Redesigning a minibinder for xanthine phosphoribosyltransferase

The target is xanthine phosphoribosyltransferase from a Clostridiales bacterium: MRALRQAIKESGIGIGTDIVKVSSFLNHGLDTGLLFEMGEAVARHFEADHPELVMTVEASGIALALTTAHALGNLPVVFCKKTPAKNLDDASYTTSCTSFTRGTNYMMRCEKNLIKPNTRVLIVDDFLANGAAIRGMLDIISQAQAIPVGAAVAIEKGFQPGGQQLRHEGIKLLSLSIVQEIRDGVIHLKDD

The starting minibinder: SEEEEEKEEIKEEIEWLKEIVEAFERNITFLLKRGMNNSPQIKYYKIRRKVSRGEIEELEERLR

The predicted pose of the binder on its target:
Amino acid sequence: MRALRQAIKESGIGIGTDIVKVSSFLNHGLDTGLLFEMGEAVARHFEADHPELVMTVEASGIALALTTAHALGNLPVVFCKKTPAKNLDDASYTTSCTSFTRGTNYMMRCEKNLIKPNTRVLIVDDFLANGAAIRGMLDIISQAQAIPVGAAVAIEKGFQPGGQQLRHEGIKLLSLSIVQEIRDGVIHLKDD
Amino acid sequence: SEEEEEKEEIKEEIEWLKEIVEAFERNITFLLKRGMNNSPQIKYYKIRRKVSRGEIEELEERLR
Repeated sequence: MRALRQAIKESGIGIGTDIVKVSSFLNHGLDTGLLFEMGEAVARHFEADHPELVMTVEASGIALALTTAHALGNLPVVFCKKTPAKNLDDASYTTSCTSFTRGTNYMMRCEKNLIKPNTRVLIVDDFLANGAAIRGMLDIISQAQAIPVGAAVAIEKGFQPGGQQLRHEGIKLLSLSIVQEIRDGVIHLKDD
Repeated sequence: SEEEEEKEEIKEEIEWLKEIVEAFERNITFLLKRGMNNSPQIKYYKIRRKVSRGEIEELEERLR
């Protein structure tokens, strides 16, 4: 997506080898024109999969999820909440993004009444790094006996394993941009 | 003790992974009933089930 690549080049900040800062247009600040263009691009990619619900996780993924759902014909959006493990109840599907071997430390939850069985669900998020958020949402979709049609992200960190692993495992994954590396403060995008 | 606390954390992780495996198994069965035998969704959940079972085995070895 050309507009997103341009925004990353003009306003994105690379820090060290692993941080992509996009606070002027995607995270802290929001560029509404860009967000609606991104929503249209995601919608065009997934419309043939007939999604019925867009799912994301709080907080920064909600904006792209909203514009995507709008472009798909005003689908409902559901976002998962991050929560401490010990305040769970039977009204929510839950999963842990905590692994003794992986070091990710949060619980993800979604109220059961928000996802009906057989619902075709498109996952949307702003970033993809190691894939923990998308895997958590795939787990919640499994618990709900719903159907994940795929996942879309604005920015994939291509130097981390999440995108490659998810694609290898059969997930239809659209990344609107892929960061190949960060070197000397410069963000290098795939297909530049 | 620190060793006993570590073993309890490992046991809790094993129990959580078993619940996750059961959820994958239920969804795989559900998808098979819908005739989605070769779907990417079944492929994904079968792979994750295998990975989680491997993690359980690894953690169980550490308790011995």

Every structure and change in binding here is computed, not measured.

1. This round swaps binder A to R at position 23, P to K at 40 and Y to F at 45. On the target, A23 hydrogen-bonds to S142, P40 touches G170, and Y45 bonds to L138's backbone. Should we expect binding to change? Yes, for the worse, with no reliable placement. Losing Y45's hydroxyl may contribute.

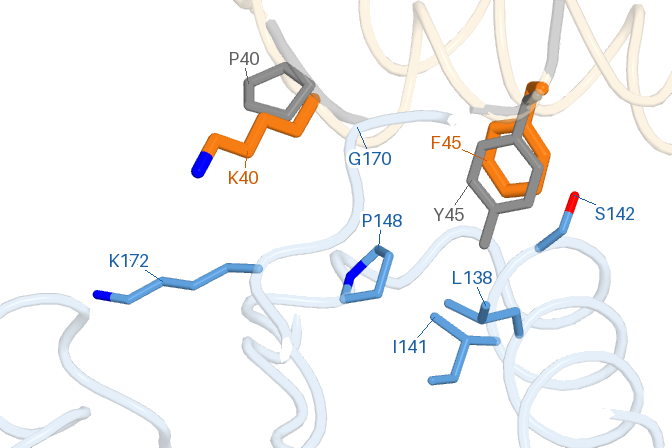
Y45F and P40K overlaid on the parent's pose near target L138 and G170, with old side chains gray, new ones orange and target residues blue. In every panel, a dashed line is a polar contact in that particular model; the discussion ignores those that don't recur across predictions.

2. Next come W to H at position 16 and P to D at 40, which rest on target S96 and G170 respectively. Is predicted binding stronger or weaker? Weaker. The model cannot settle on a pose, leaving the cause unclear.

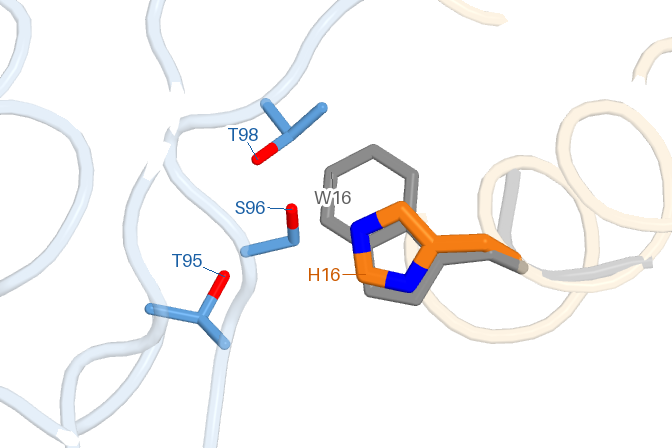
W16H overlaid on the parent's pose near target T95, S96 and T98.

3. Try A to V at position 23, R to N at 26 and E to R at 55. A23 bonds to target S142, R26 grazes target Q145, and E55 pairs with target R102. What happens to the modelled bound state? It is destabilised, its geometry uncertain. Reversing E55's charge could turn attraction into repulsion.

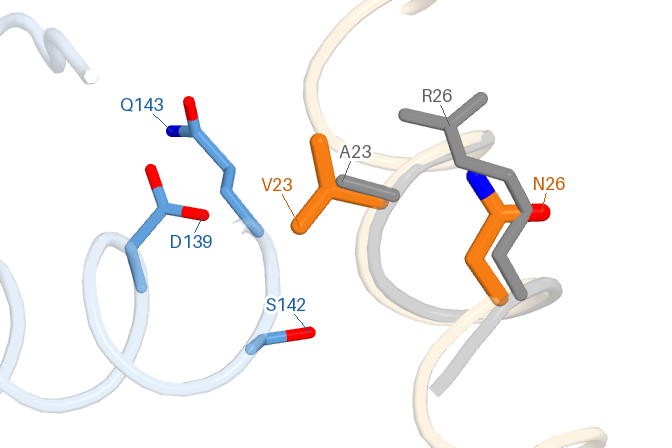
A23V and R26N overlaid on the parent's pose near target D139, S142 and Q143.

4. Now swap W to N at position 16, Q to F at 41 and I to K at 47. These touch target S96, I147/P148 and E169 respectively. What is predicted for complex formation? It is disfavoured, without a dependable pose. Phenylalanine cannot keep Q41's hydrogen bond to P148's backbone and may be too bulky.

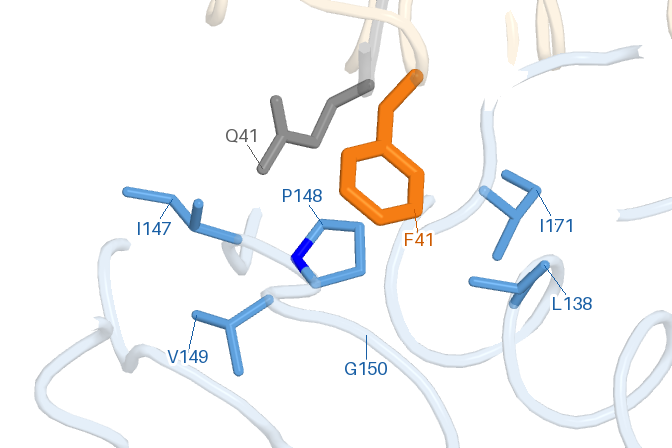
Q41F beside target L138, I147 and P148.

5. Take I to V at position 20, F to Q at 24 and F to W at 30. The first two brush target D139, while F30 lies against target N118 and Q145. Should predicted binding stay intact? No, it worsens. With no trustworthy structure, the culprit is unknown.

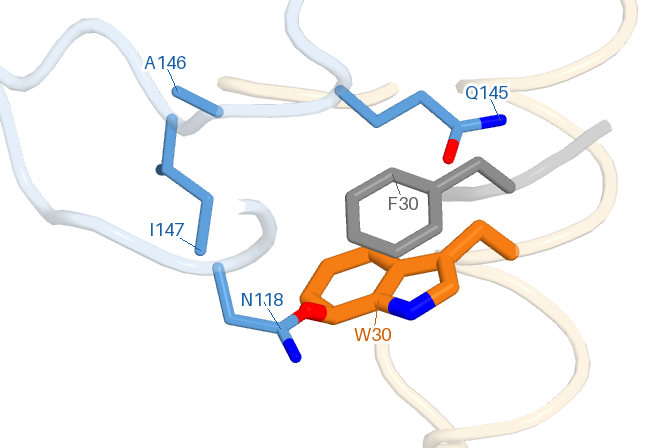
F30W beside target N118, Q145 and I147.

6. Consider R to H at position 26 and M to I at loop position 36, which only skim target Q145 and I147. Stronger or weaker? Weaker, in the prediction, and the placement is uncertain. Such faint contacts don't explain the loss.

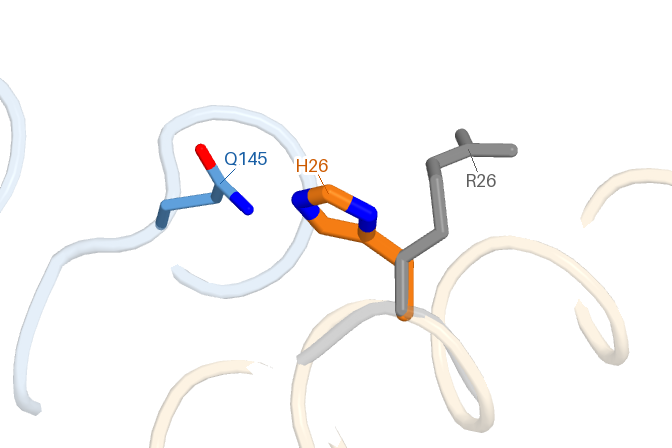
R26H overlaid on the parent's pose near target Q145.

7. Still on the starting design, swap F to Y at position 24 and F to M at 30. F24 grazes target D139 and S142; F30 leans on target N118 and Q145. How does the modelled bound state respond? It is greatly stabilised, making this the parent. Y24 hydrogen-bonds to D139 and M30 nestles against target Q145 and I147, though binder W16 leaves target S96. The added hydroxyl and the flexible methionine could both help.

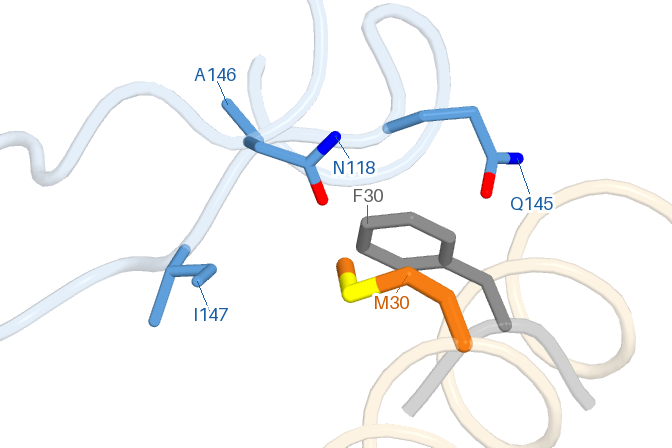
F30M beside target N118, Q145 and I147.

8. This round swaps R to E at position 48. R48 sits near the target's similarly charged R135 and forms a salt bridge with its E169. What is the forecast for complex formation? It is strongly disfavoured, and no convincing pose emerges. Facing E169 with another negative charge probably costs more than relieving repulsion from R135 gains.

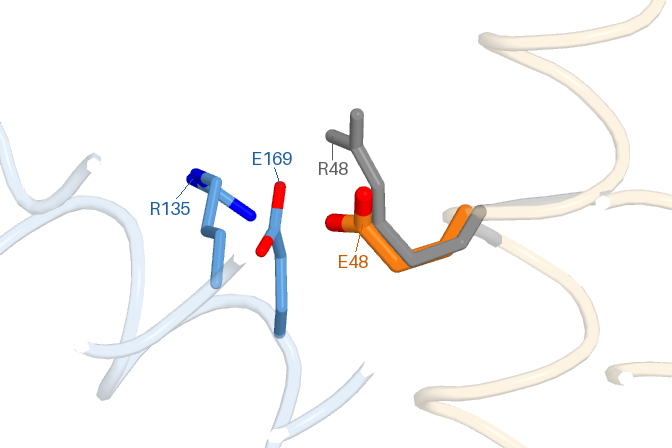
R48E overlaid on the parent's pose near target R135 and E169.

9. Try N to Y at position 27, M to N at 30 and Q to I at 41. On the target, N27 contacts S142 and A146, M30 covers Q145 and I147, and Q41 bonds to P148's backbone. Should we expect binding to change? Yes, much for the worse, with no settled pose. Crowding at 27 or lost nonpolar packing at 30 may be responsible.

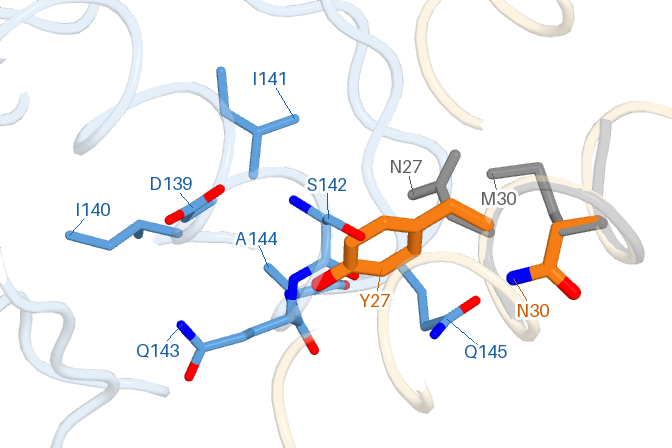
N27Y and M30N overlaid on the parent's pose near target S142 and Q145.

10. Next are E to M at position 9, M to I at 30 and L to V at 31. E9 touches target F100; the other two meet target I147. Is predicted binding stronger or weaker? Much weaker, with no credible placement. Shorter, branched side chains may fit poorly against I147.

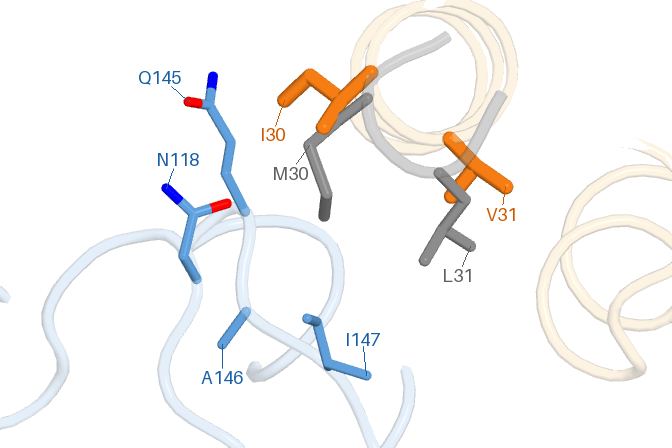
M30I and L31V beside target Q145 and I147.

11. Swap E to M at position 12 and Y to F at 44. E12 brushes target K86; Y44 hydrogen-bonds to target R135 and lies against L138, E169 and I171. What becomes of the modelled bound state? It is sharply destabilised, leaving the pose in doubt. Y44's missing hydroxyl is the likelier cause, though it isn't tested alone.

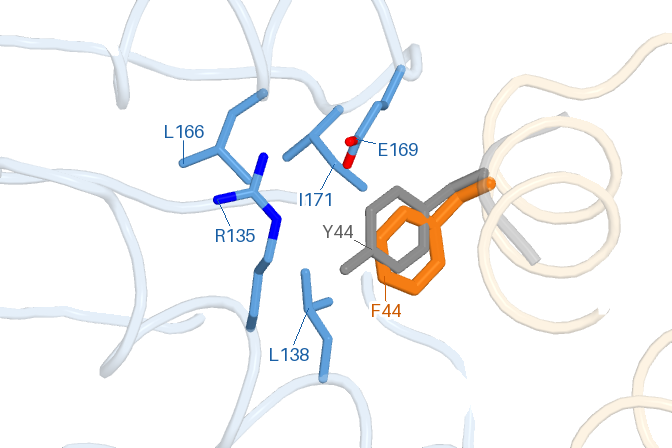
Y44F among target R135, L138, E169 and I171.

12. Take N to S at position 27, where asparagine rests on target S142 and bonds to target A146's backbone. What is predicted for complex formation? It is strongly favoured, giving a new parent. S27 hydrogen-bonds to both the backbone and side chain of S142, and binder Y24's backbone bonds there too. The smaller residue probably lets the first helix sit more snugly.

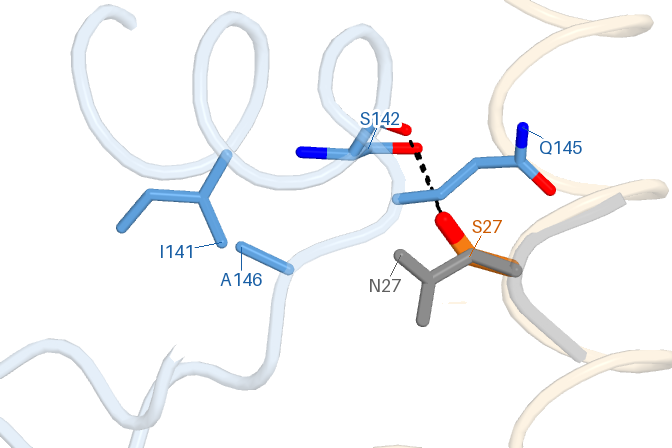
N27S beside target S142, Q145 and A146.

13. Now swap I to K at position 20, P to G at 40 and Q to A at 41. On the target, I20 touches D139 and Q143, P40 meets G170, and Q41 bonds to P148. Should predicted binding change? Yes, for the better, and all three carry forward. K20 grazes D139, G40 skims target E169 and G170, and A41 rests on P148. Hydrogen bonds are lost, including Y24's to target S142 and R34's to target N118, so the contacts don't explain the gain.

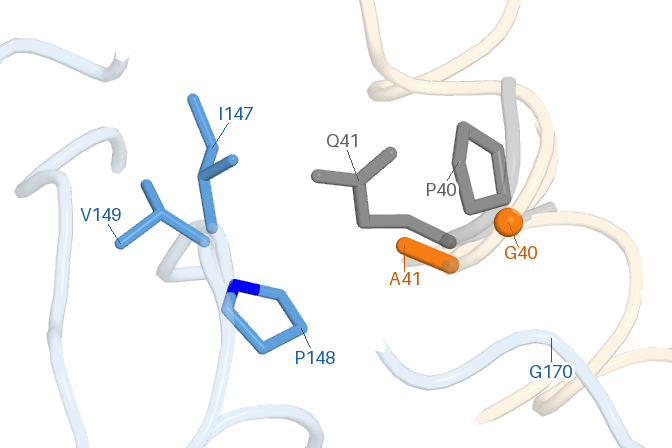
Q41A and P40G beside target I147, P148 and G170.

14. Consider W to D at position 16, N to T at 37 and I to Y at 42. W16 now lies against target K86; the others make no lasting target contact. Stronger or weaker? Predicted stronger, so this becomes the parent. D16 forms a salt bridge with K86, and binder E13 and K20 gain hydrogen bonds to target T101 and S96, while Y24 loses its packing on target S142. T37 and Y42 stay uninvolved. Charge pairing, unavailable to the earlier asparagine or histidine at 16, plausibly helps.

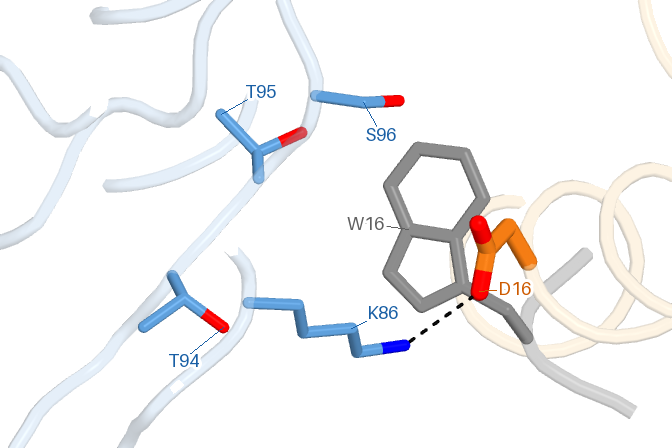
W16D beside target K86, T95 and S96.

15. Try E to G at position 19, A to V at 41 and I to T at 47, which touch target K86 (faintly), P148 and E169. How does the modelled bound state fare? It is essentially unaltered, and the parent stays. V41 and T47 keep their contacts, perhaps explaining the tie, although G19 has none and binder L31 and M36 lose target I147.

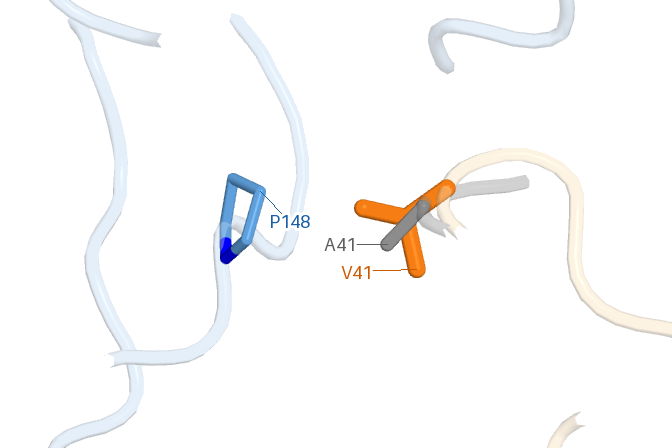
A41V beside target P148.

The best design comes from round 14, with a confidently modelled interface and far stronger predicted binding than the start: SEEEEEKEEIKEEIEDLKEKVEAYERSITMLLKRGMTNSGAYKYYKIRRKVSRGEIEELEERLR

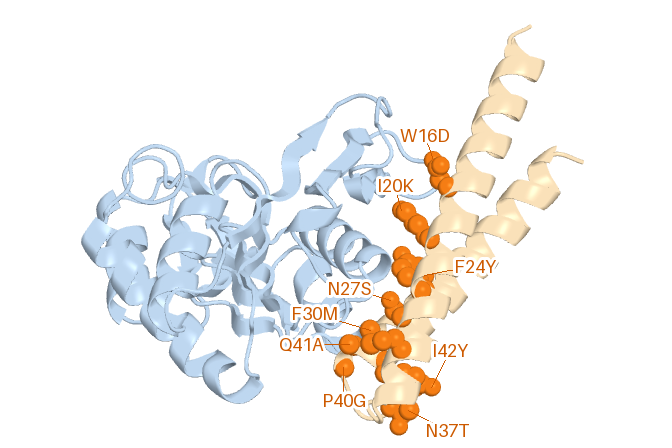
The final complex, with the target pale blue, the binder pale orange and changed side chains as orange spheres.

So what does this target want? On the binder's first helix, the predictions favour a small hydroxyl side chain at 27 for target S142, tyrosine at 24 and lysine at 20 for target D139, and an acid at 16 for target K86. Nonpolar M30 and L31 cover target I147. On the second helix, they favour a compact residue at 41 against target P148, tyrosines at 44 and 45 bonding to target R135 and L138, and arginine at 48 for target E169.

They argue against an acid at 48 and, more tentatively, against bulk at 23, 27 or 41 and stripping the hydroxyls from 44 or 45. Only positions 27 and 48 are tested alone, so those lessons are the firmest.